Q: What is the target?

A: It is a putative SPP1-family phage head-tail adaptor from Celeribacter, possibly just one domain of it.

Q: Where is the site, and what are the starting sequences?

A: A nanobody sits against several target strands and an adjoining loop. Both chains are numbered sequentially, without antibody numbering.

Target: MKAGNLDRQVSFERKAEEITETGATLETWETFLTVRAEVRDLMADQVTLDLGEGEKATRVFVIRWTPATITTDDRVTYKGQSYDIRQIVELDRRGGLQITGAAV

Starting nanobody: QVQLVESGGGLVQAGDSLRLSCAASGRTFSHYIMGWFRQALGKEREFVAVILPYSDYTYYTDSVKGRFTISRDNAKNTVYLQMNSLKPEDTAVYYCARDSEITEDWSEPNWKNKYWGQGTQVTVSS

Predicted structure:
Amino acid sequence: MKAGNLDRQVSFERKAEEITETGATLETWETFLTVRAEVRDLMADQVTLDLGEGEKATRVFVIRWTPATITTDDRVTYKGQSYDIRQIVELDRRGGLQITGAAV
Amino acid sequence: QVQLVESGGGLVQAGDSLRLSCAASGRTFSHYIMGWFRQALGKEREFVAVILPYSDYTYYTDSVKGRFTISRDNAKNTVYLQMNSLKPEDTAVYYCARDSEITEDWSEPNWKNKYWGQGTQVTVSS
Repeated sequence: MKAGNLDRQVSFERKAEEITETGATLETWETFLTVRAEVRDLMADQVTLDLGEGEKATRVFVIRWTPATITTDDRVTYKGQSYDIRQIVELDRRGGLQITGAAV
Repeated sequence: QVQLVESGGGLVQAGDSLRLSCAASGRTFSHYIMGWFRQALGKEREFVAVILPYSDYTYYTDSVKGRFTISRDNAKNTVYLQMNSLKPEDTAVYYCARDSEITEDWSEPNWKNKYWGQGTQVTVSS
């Protein structure tokens, strides 16, 4: 992973719960990490290979390794578009993280 | 609203140990960064220690490394600061803090959306 390719900014979000004044549970998405990333677009015909048929706007985000825990229950936001995290791969001994996201 | 309540402060002698506790209200405590700051009389509030959610990653300001240990108990919604080998320069009001966001430079987290406790006084006499 080359640091010079980390020229985009992305945010990672996690579900949080708040109790309203009426006692109801409100689920929100709360940013927990904002980092530079390399953003790779998968071609439309590649969308059907590993992530399911018919999905579009699949992107791969490459970031530096971080002690922050990221899970597939989290999501990534880039340029106002949210992506469900489908896969997280740690690159060689804290070399970075590769996150595959599908547009919501 | 989140409330943070510190306890365990007091007057001690140099070389003594003291354990601070911070009880947090609210849901999803386990998702948040927890930390300790301190403010000595006439000085700005300064970072002491942080513990990240899930990974148990911790980071300390240089003046307390090896003497202080931050820990958390998610079942009790509580964060602790174990302070050993206390020195007079550790005298301060200690504040518990919570934040939701980790910066890219996690060694000095950007405390953007933090909630503060009321503080607990620690006084170390020589």

All structures and outcomes here are computed, with no laboratory measurement. Each variant edits the baseline, the best nanobody so far, and is compared with it.

Q: What does Y57F/S100A do? Tyr57 in CDR2 rests on target Pro67, and Ser100 in CDR3 on target Glu30.

A: The variant is expected to be a stronger binder and becomes the baseline. Phe57 keeps the proline contact, suggesting the hydroxyl is dispensable. Ala100 only grazes the target, while nanobody Ile102 gains a backbone hydrogen bond to target Thr34. Neither edit can be credited alone.

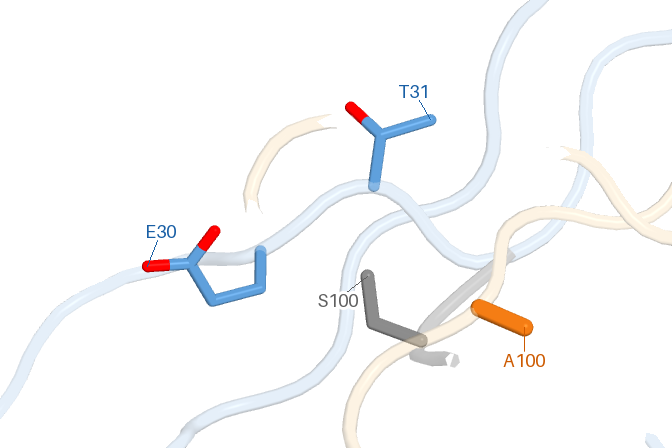
S100A beside target Glu30 and Thr31, with the old side chain gray, the new one orange and target residues blue. Here and below, any dashes link polar atoms that lie close in one sampled model; the discussion ignores those that don't recur across predictions.

Q: And H31Y/F57N? His31 in CDR1 hydrogen-bonds through its backbone to target Arg14, and Phe57 covers target Pro67.

A: A much weaker binder is expected, with no reliable placement on the target. Tyrosine may crowd position 31, or polar asparagine may cover proline poorly.

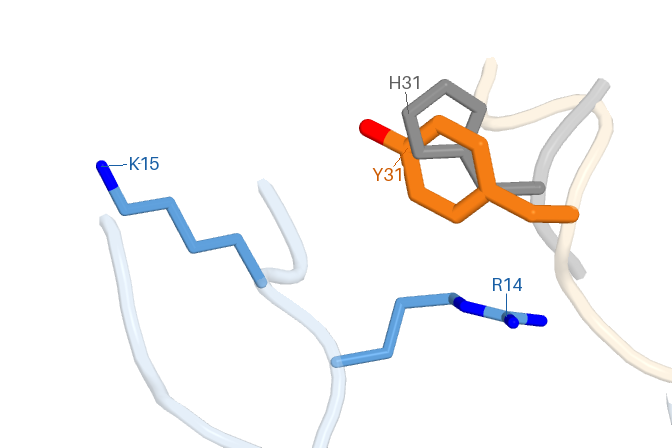
H31Y near target Arg14 and Lys15, overlaid on the baseline pose.

Q: What about R98H/E104Y in CDR3? Arg98 brushes target Ala16 and Glu17. Glu104 contacts target Val35 and forms a salt bridge with target Arg36.

A: This one is expected to bind far more weakly, and its position is uncertain. Losing the acid beside an arginine could contribute.

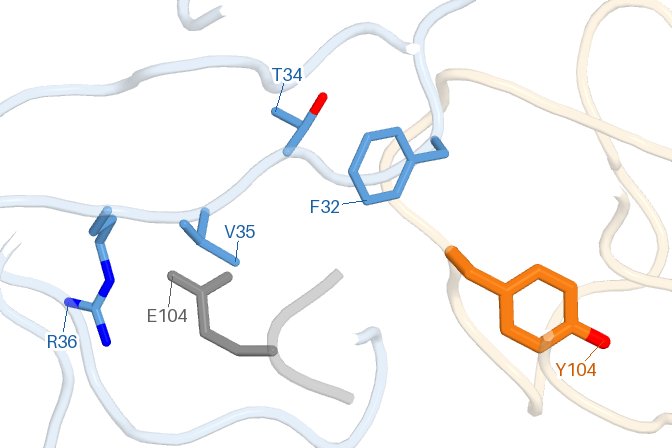
E104Y near target Phe32, Thr34, Val35 and Arg36, overlaid on the baseline pose.

Q: How does T28R/F57I fare? Thr28 in CDR1 leans on target Glu17, and Phe57 on target Pro67.

A: Expect a much weaker binder, without a dependable pose. Branched isoleucine may be a poor substitute for a flat ring against proline, though the edits are not separated here.

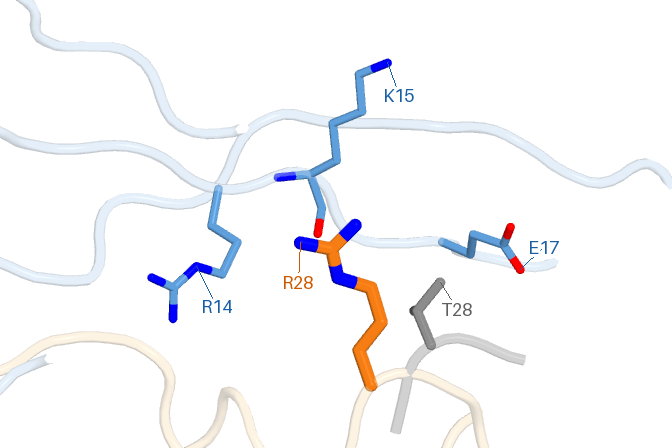
T28R with target Arg14, Lys15 and Glu17.

Q: What about H31T alone, at the residue whose backbone bonds to target Arg14?

A: It is expected to be a stronger binder and is carried forward. Thr31 only skims target Arg14 and Lys15, but nanobody Ile33 now meets target Phe32, and nanobody Arg98 hydrogen-bonds to the backbone of target Glu17. A smaller side chain may let its neighbours settle closer.

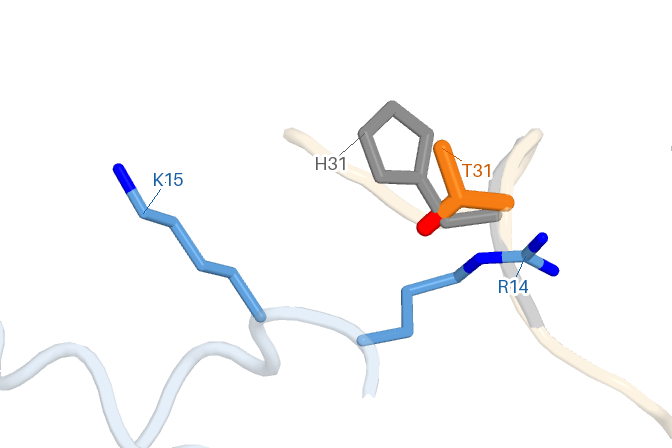
H31T with target Arg14 and Lys15.

Q: And L52F/K114N? Leu52 in CDR2 lies against target Pro67 and Ala68, while Lys114 in CDR3 forms salt bridges with target Glu18 and Glu30.

A: Much weaker binding is expected, and no credible pose emerges. Extra bulk against the loop or the lost positive charge could be responsible.

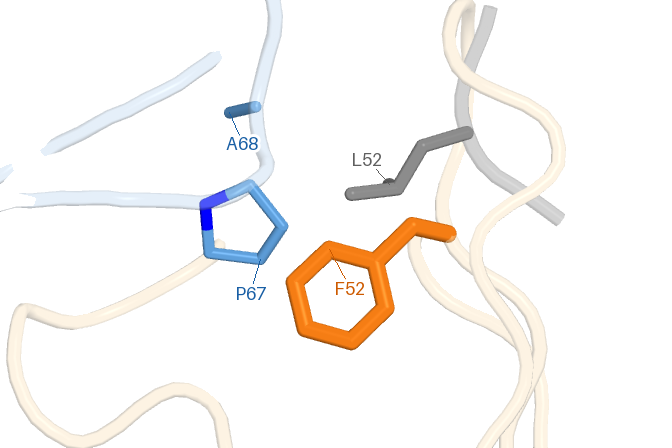
L52F with target Pro67 and Ala68.

Q: What happens with G26D/Y54A? Gly26 in CDR1 grazes target Glu17, and Tyr54 in CDR2 rests on target Thr69 and Thr71.

A: The pair is expected to give a far weaker binder, with no clear placement. Aspartate may repel the glutamate, and alanine probably leaves the threonines uncovered.

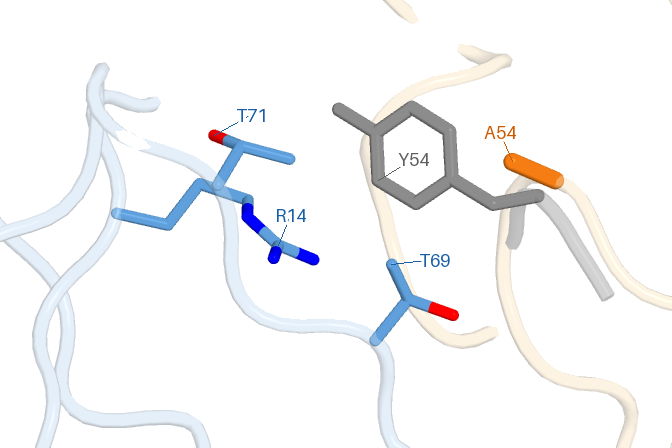
Y54A near target Arg14, Thr69 and Thr71, overlaid on the baseline pose.

Q: What of T103Q/E104Y in CDR3? Thr103 lightly touches target Thr34, and Glu104 sits against target Val35.

A: It is expected to be a much weaker binder, its pose unreliable. Both variants with Tyr104 suffer, which casts suspicion on that ring without isolating it.

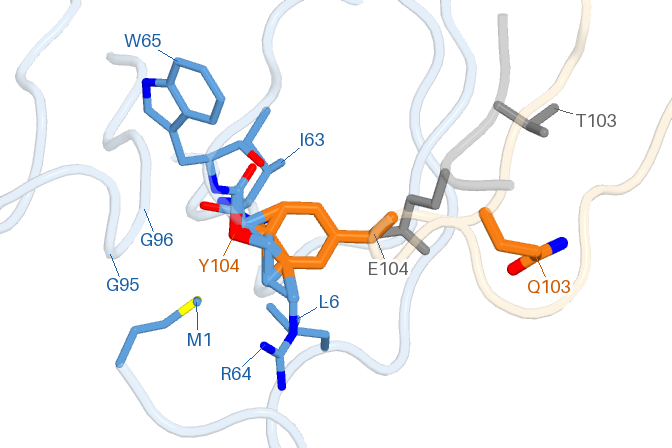
T103Q/E104Y with target Met1, Leu6, Ile63, Arg64, Trp65, Gly95 and Gly96.

Q: And P53Y/E101P? Pro53 in CDR2 brushes target Arg14 and Thr69. Glu101 in CDR3 lies on target Thr31 and Phe32 and hydrogen-bonds to target Thr34.

A: A far weaker binder is expected, with no settled position. Proline cannot make that side-chain hydrogen bond, and removing one proline while adding another may reshape both loops.

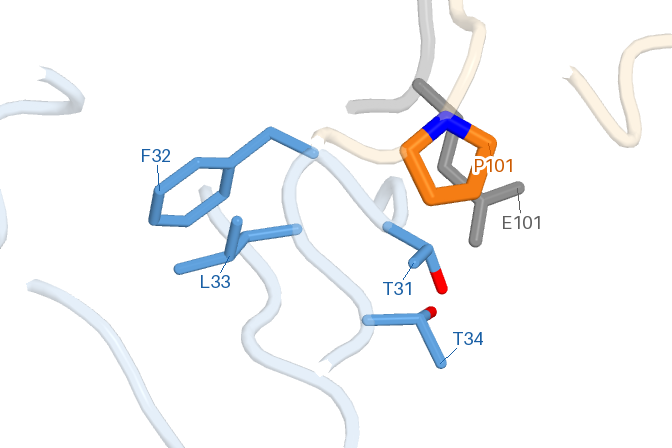
E101P with target Thr31, Phe32, Leu33 and Thr34.

Q: How about S55N/W106Y? Ser55 in CDR2 hydrogen-bonds to the backbone of target Pro67, and Trp106 in CDR3 presses on that same proline.

A: This variant is expected to be a stronger binder, so it becomes the baseline. Asn55 retains the hydrogen bond and Tyr106 the packing, leaving the gain unexplained by contacts.

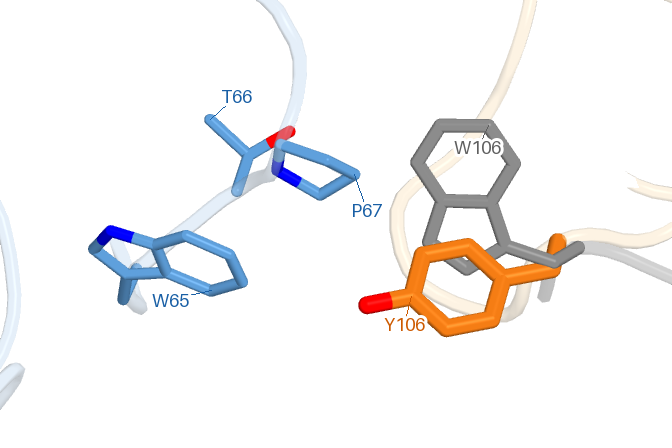
W106Y with target Trp65, Thr66 and Pro67.

Q: What does G26K/K114N do? Gly26 now has no lasting target contact, and Lys114 pairs with target Glu30.

A: It is expected to bind much more weakly. Lys26 reaches target Ile19, but Asn114 loses touch with the target. The missing charge may matter, as may glycine's flexibility.

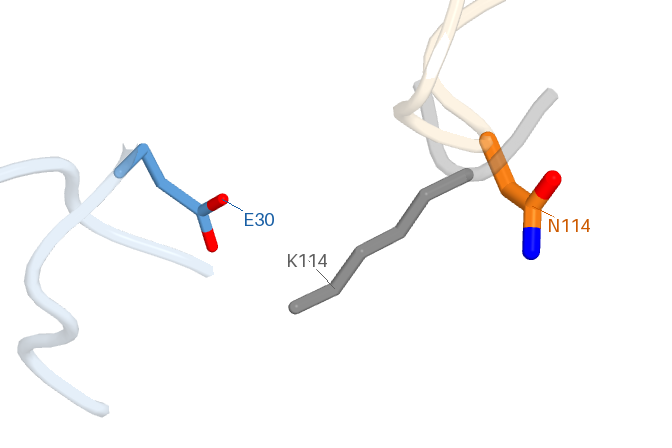
K114N with target Glu30.

Q: And I33A, where Ile33 in CDR1 sits against target Phe32?

A: This single edit is expected to make a much weaker binder. Ala33 no longer holds contact, and the hydrogen bonds to target Arg14 and the Glu17 backbone disappear, despite new bonds elsewhere. Isoleucine's hydrophobic bulk probably helps seat the surrounding loops.

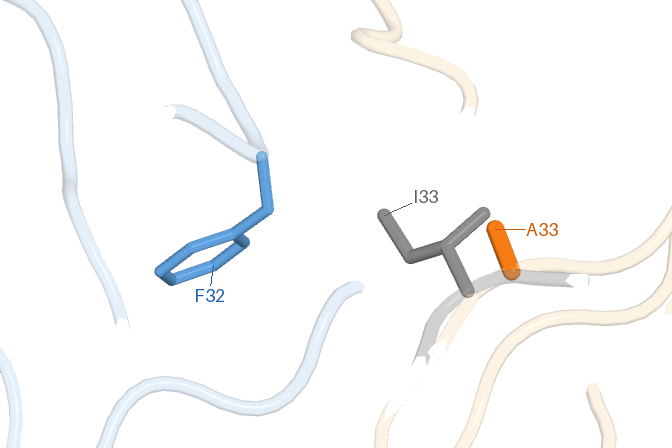
I33A with target Phe32.

Q: What about G26K/L52F? Gly26 makes no regular contact, and Leu52 touches target Pro67 and Ala68.

A: A weaker binder is expected. Lys26 finds no stable partner, and Phe52 keeps leucine's contacts. Nanobody Arg27, Arg98 and Lys114 lose bonds to target Glu17 or Glu30, suggesting a shifted fit.

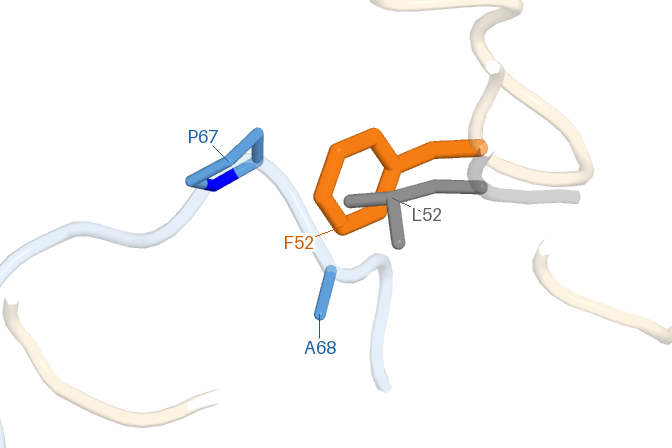
L52F with target Pro67 and Ala68.

Q: And L52F/D56G? Leu52 lies on that same target loop, while Asp56 in CDR2 has no consistent contact.

A: This too is expected to be a weaker binder. Phe52 touches the same residues, Gly56 stays uninvolved, and nanobody Asn55 gains a hydrogen bond to target Thr69. The contacts do not explain the decline.

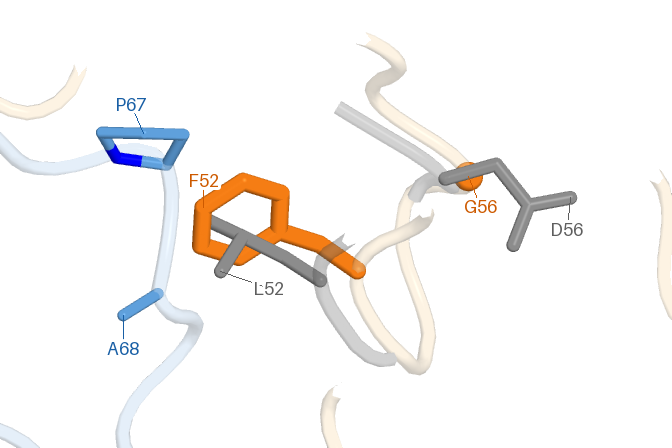
L52F/D56G with target Pro67 and Ala68.

Q: How does L52F/K114N fare on this baseline, where Leu52 meets target Pro67 and Ala68 and Lys114 pairs with target Glu30?

A: Again a much weaker binder is expected, with no trustworthy pose. Phe52 costs less with other partners, so Asn114 probably adds to the damage.

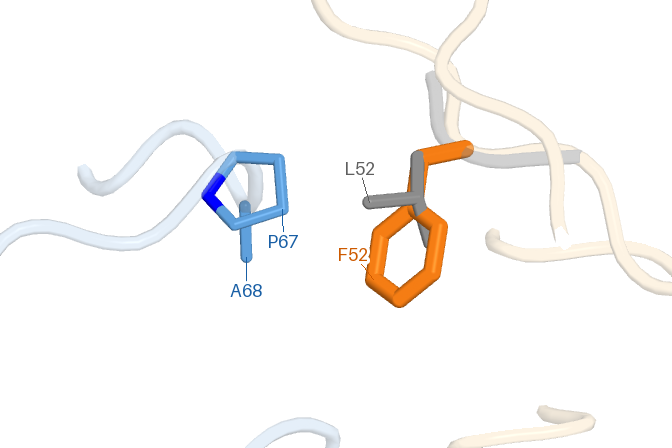
L52F near target Pro67 and Ala68, overlaid on the baseline pose.

Q: What about T28R/E101Q? Thr28 now just grazes target Glu17. Glu101 contacts target Thr31 and Phe32 and hydrogen-bonds to target Thr34.

A: It is expected to be a stronger binder and takes over as baseline. Arg28 lies along target Lys15, Ala16 and Glu17 and forms a salt bridge with target Glu27, apparently outweighing the positive lysine nearby. Gln101 preserves glutamate's contacts, so charge seems unnecessary there. Nanobody Lys114 loses its salt bridge, so that bond is evidently not essential.

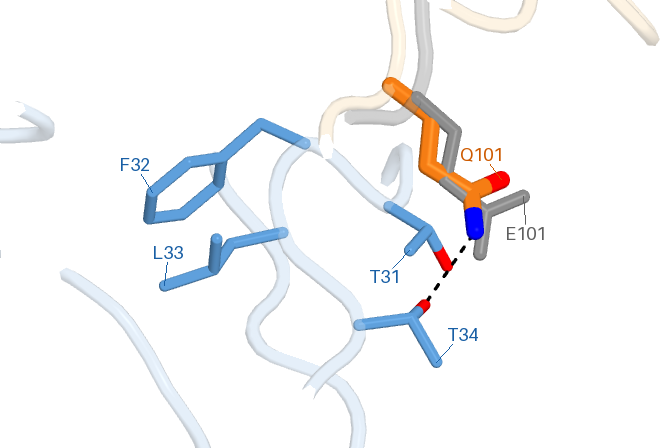
E101Q with target Thr31, Phe32, Leu33 and Thr34.

Q: And L52F/R98M? Leu52 rests on target Pro67 and Ala68, and Arg98 hydrogen-bonds to the backbone of target Glu17.

A: Expect a far weaker binder, with no convincing placement. Methionine's side chain cannot donate that hydrogen bond, and Phe52 may contribute too.

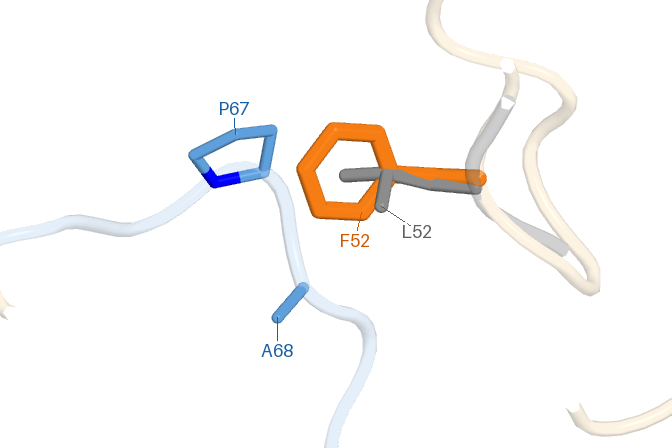
L52F with target Pro67 and Ala68.

Q: What does R28T do? Arg28 runs along target Lys15 through Glu17 and pairs with target Glu27.

A: The reversal is expected to give a weaker binder. Thr28 merely brushes target Glu17, which supports a benefit from arginine's reach and charge. It also points to Ile57 as the likelier problem in T28R/F57I, although that baseline differs.

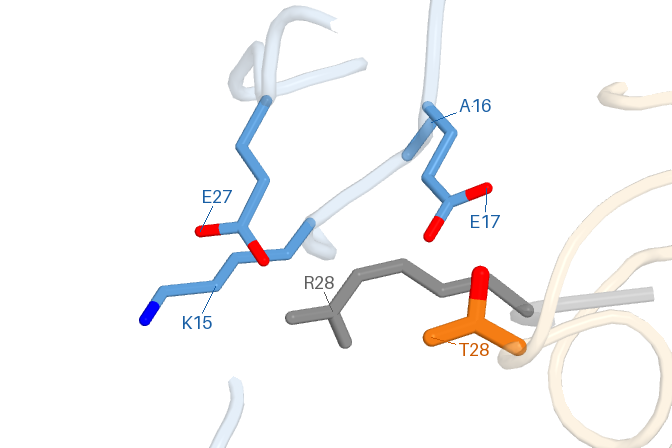
R28T with target Lys15, Ala16, Glu17 and Glu27.

Q: Which design is best overall?

A: The one carrying T28R/H31T/S55N/Y57F/S100A/E101Q/W106Y. It is expected to be a much stronger binder than the start, with a confidently predicted interface.

Final nanobody: QVQLVESGGGLVQAGDSLRLSCAASGRRFSTYIMGWFRQALGKEREFVAVILPYNDFTYYTDSVKGRFTISRDNAKNTVYLQMNSLKPEDTAVYYCARDAQITEDYSEPNWKNKYWGQGTQVTVSS

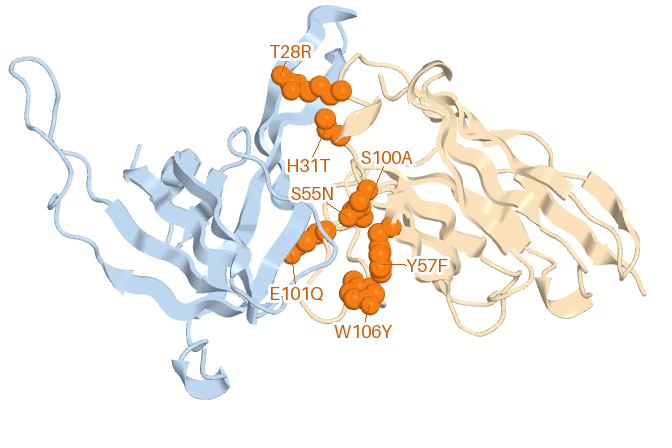
The final complex, with the target pale blue, the nanobody pale orange and side chains that differ from the start as orange spheres.

Q: What does this target want from a binder?

A: The predictions favor long, positive side chains near target Glu17 and Glu27, supplied by nanobody Arg27, Arg28 and Arg98. Single edits support arginine at nanobody position 28, compact threonine at 31, and hydrophobic isoleucine at 33.

Along target Thr31 to Arg36, the favored design uses a hydrogen-bonding side chain at nanobody position 101, backbone pairing through Ile102, and Glu104. Around target Pro67, it uses Leu52, aromatic rings at 57 and 106, and a hydrogen-bond donor at 55, with Tyr54 covering the neighbouring threonines.

The predictions argue against shrinking nanobody Ile33. On evidence from paired edits only, they also disfavor Phe52, Tyr104, Pro101, non-aromatic residues at 54 or 57, and replacing Gly26, Arg98 or Lys114.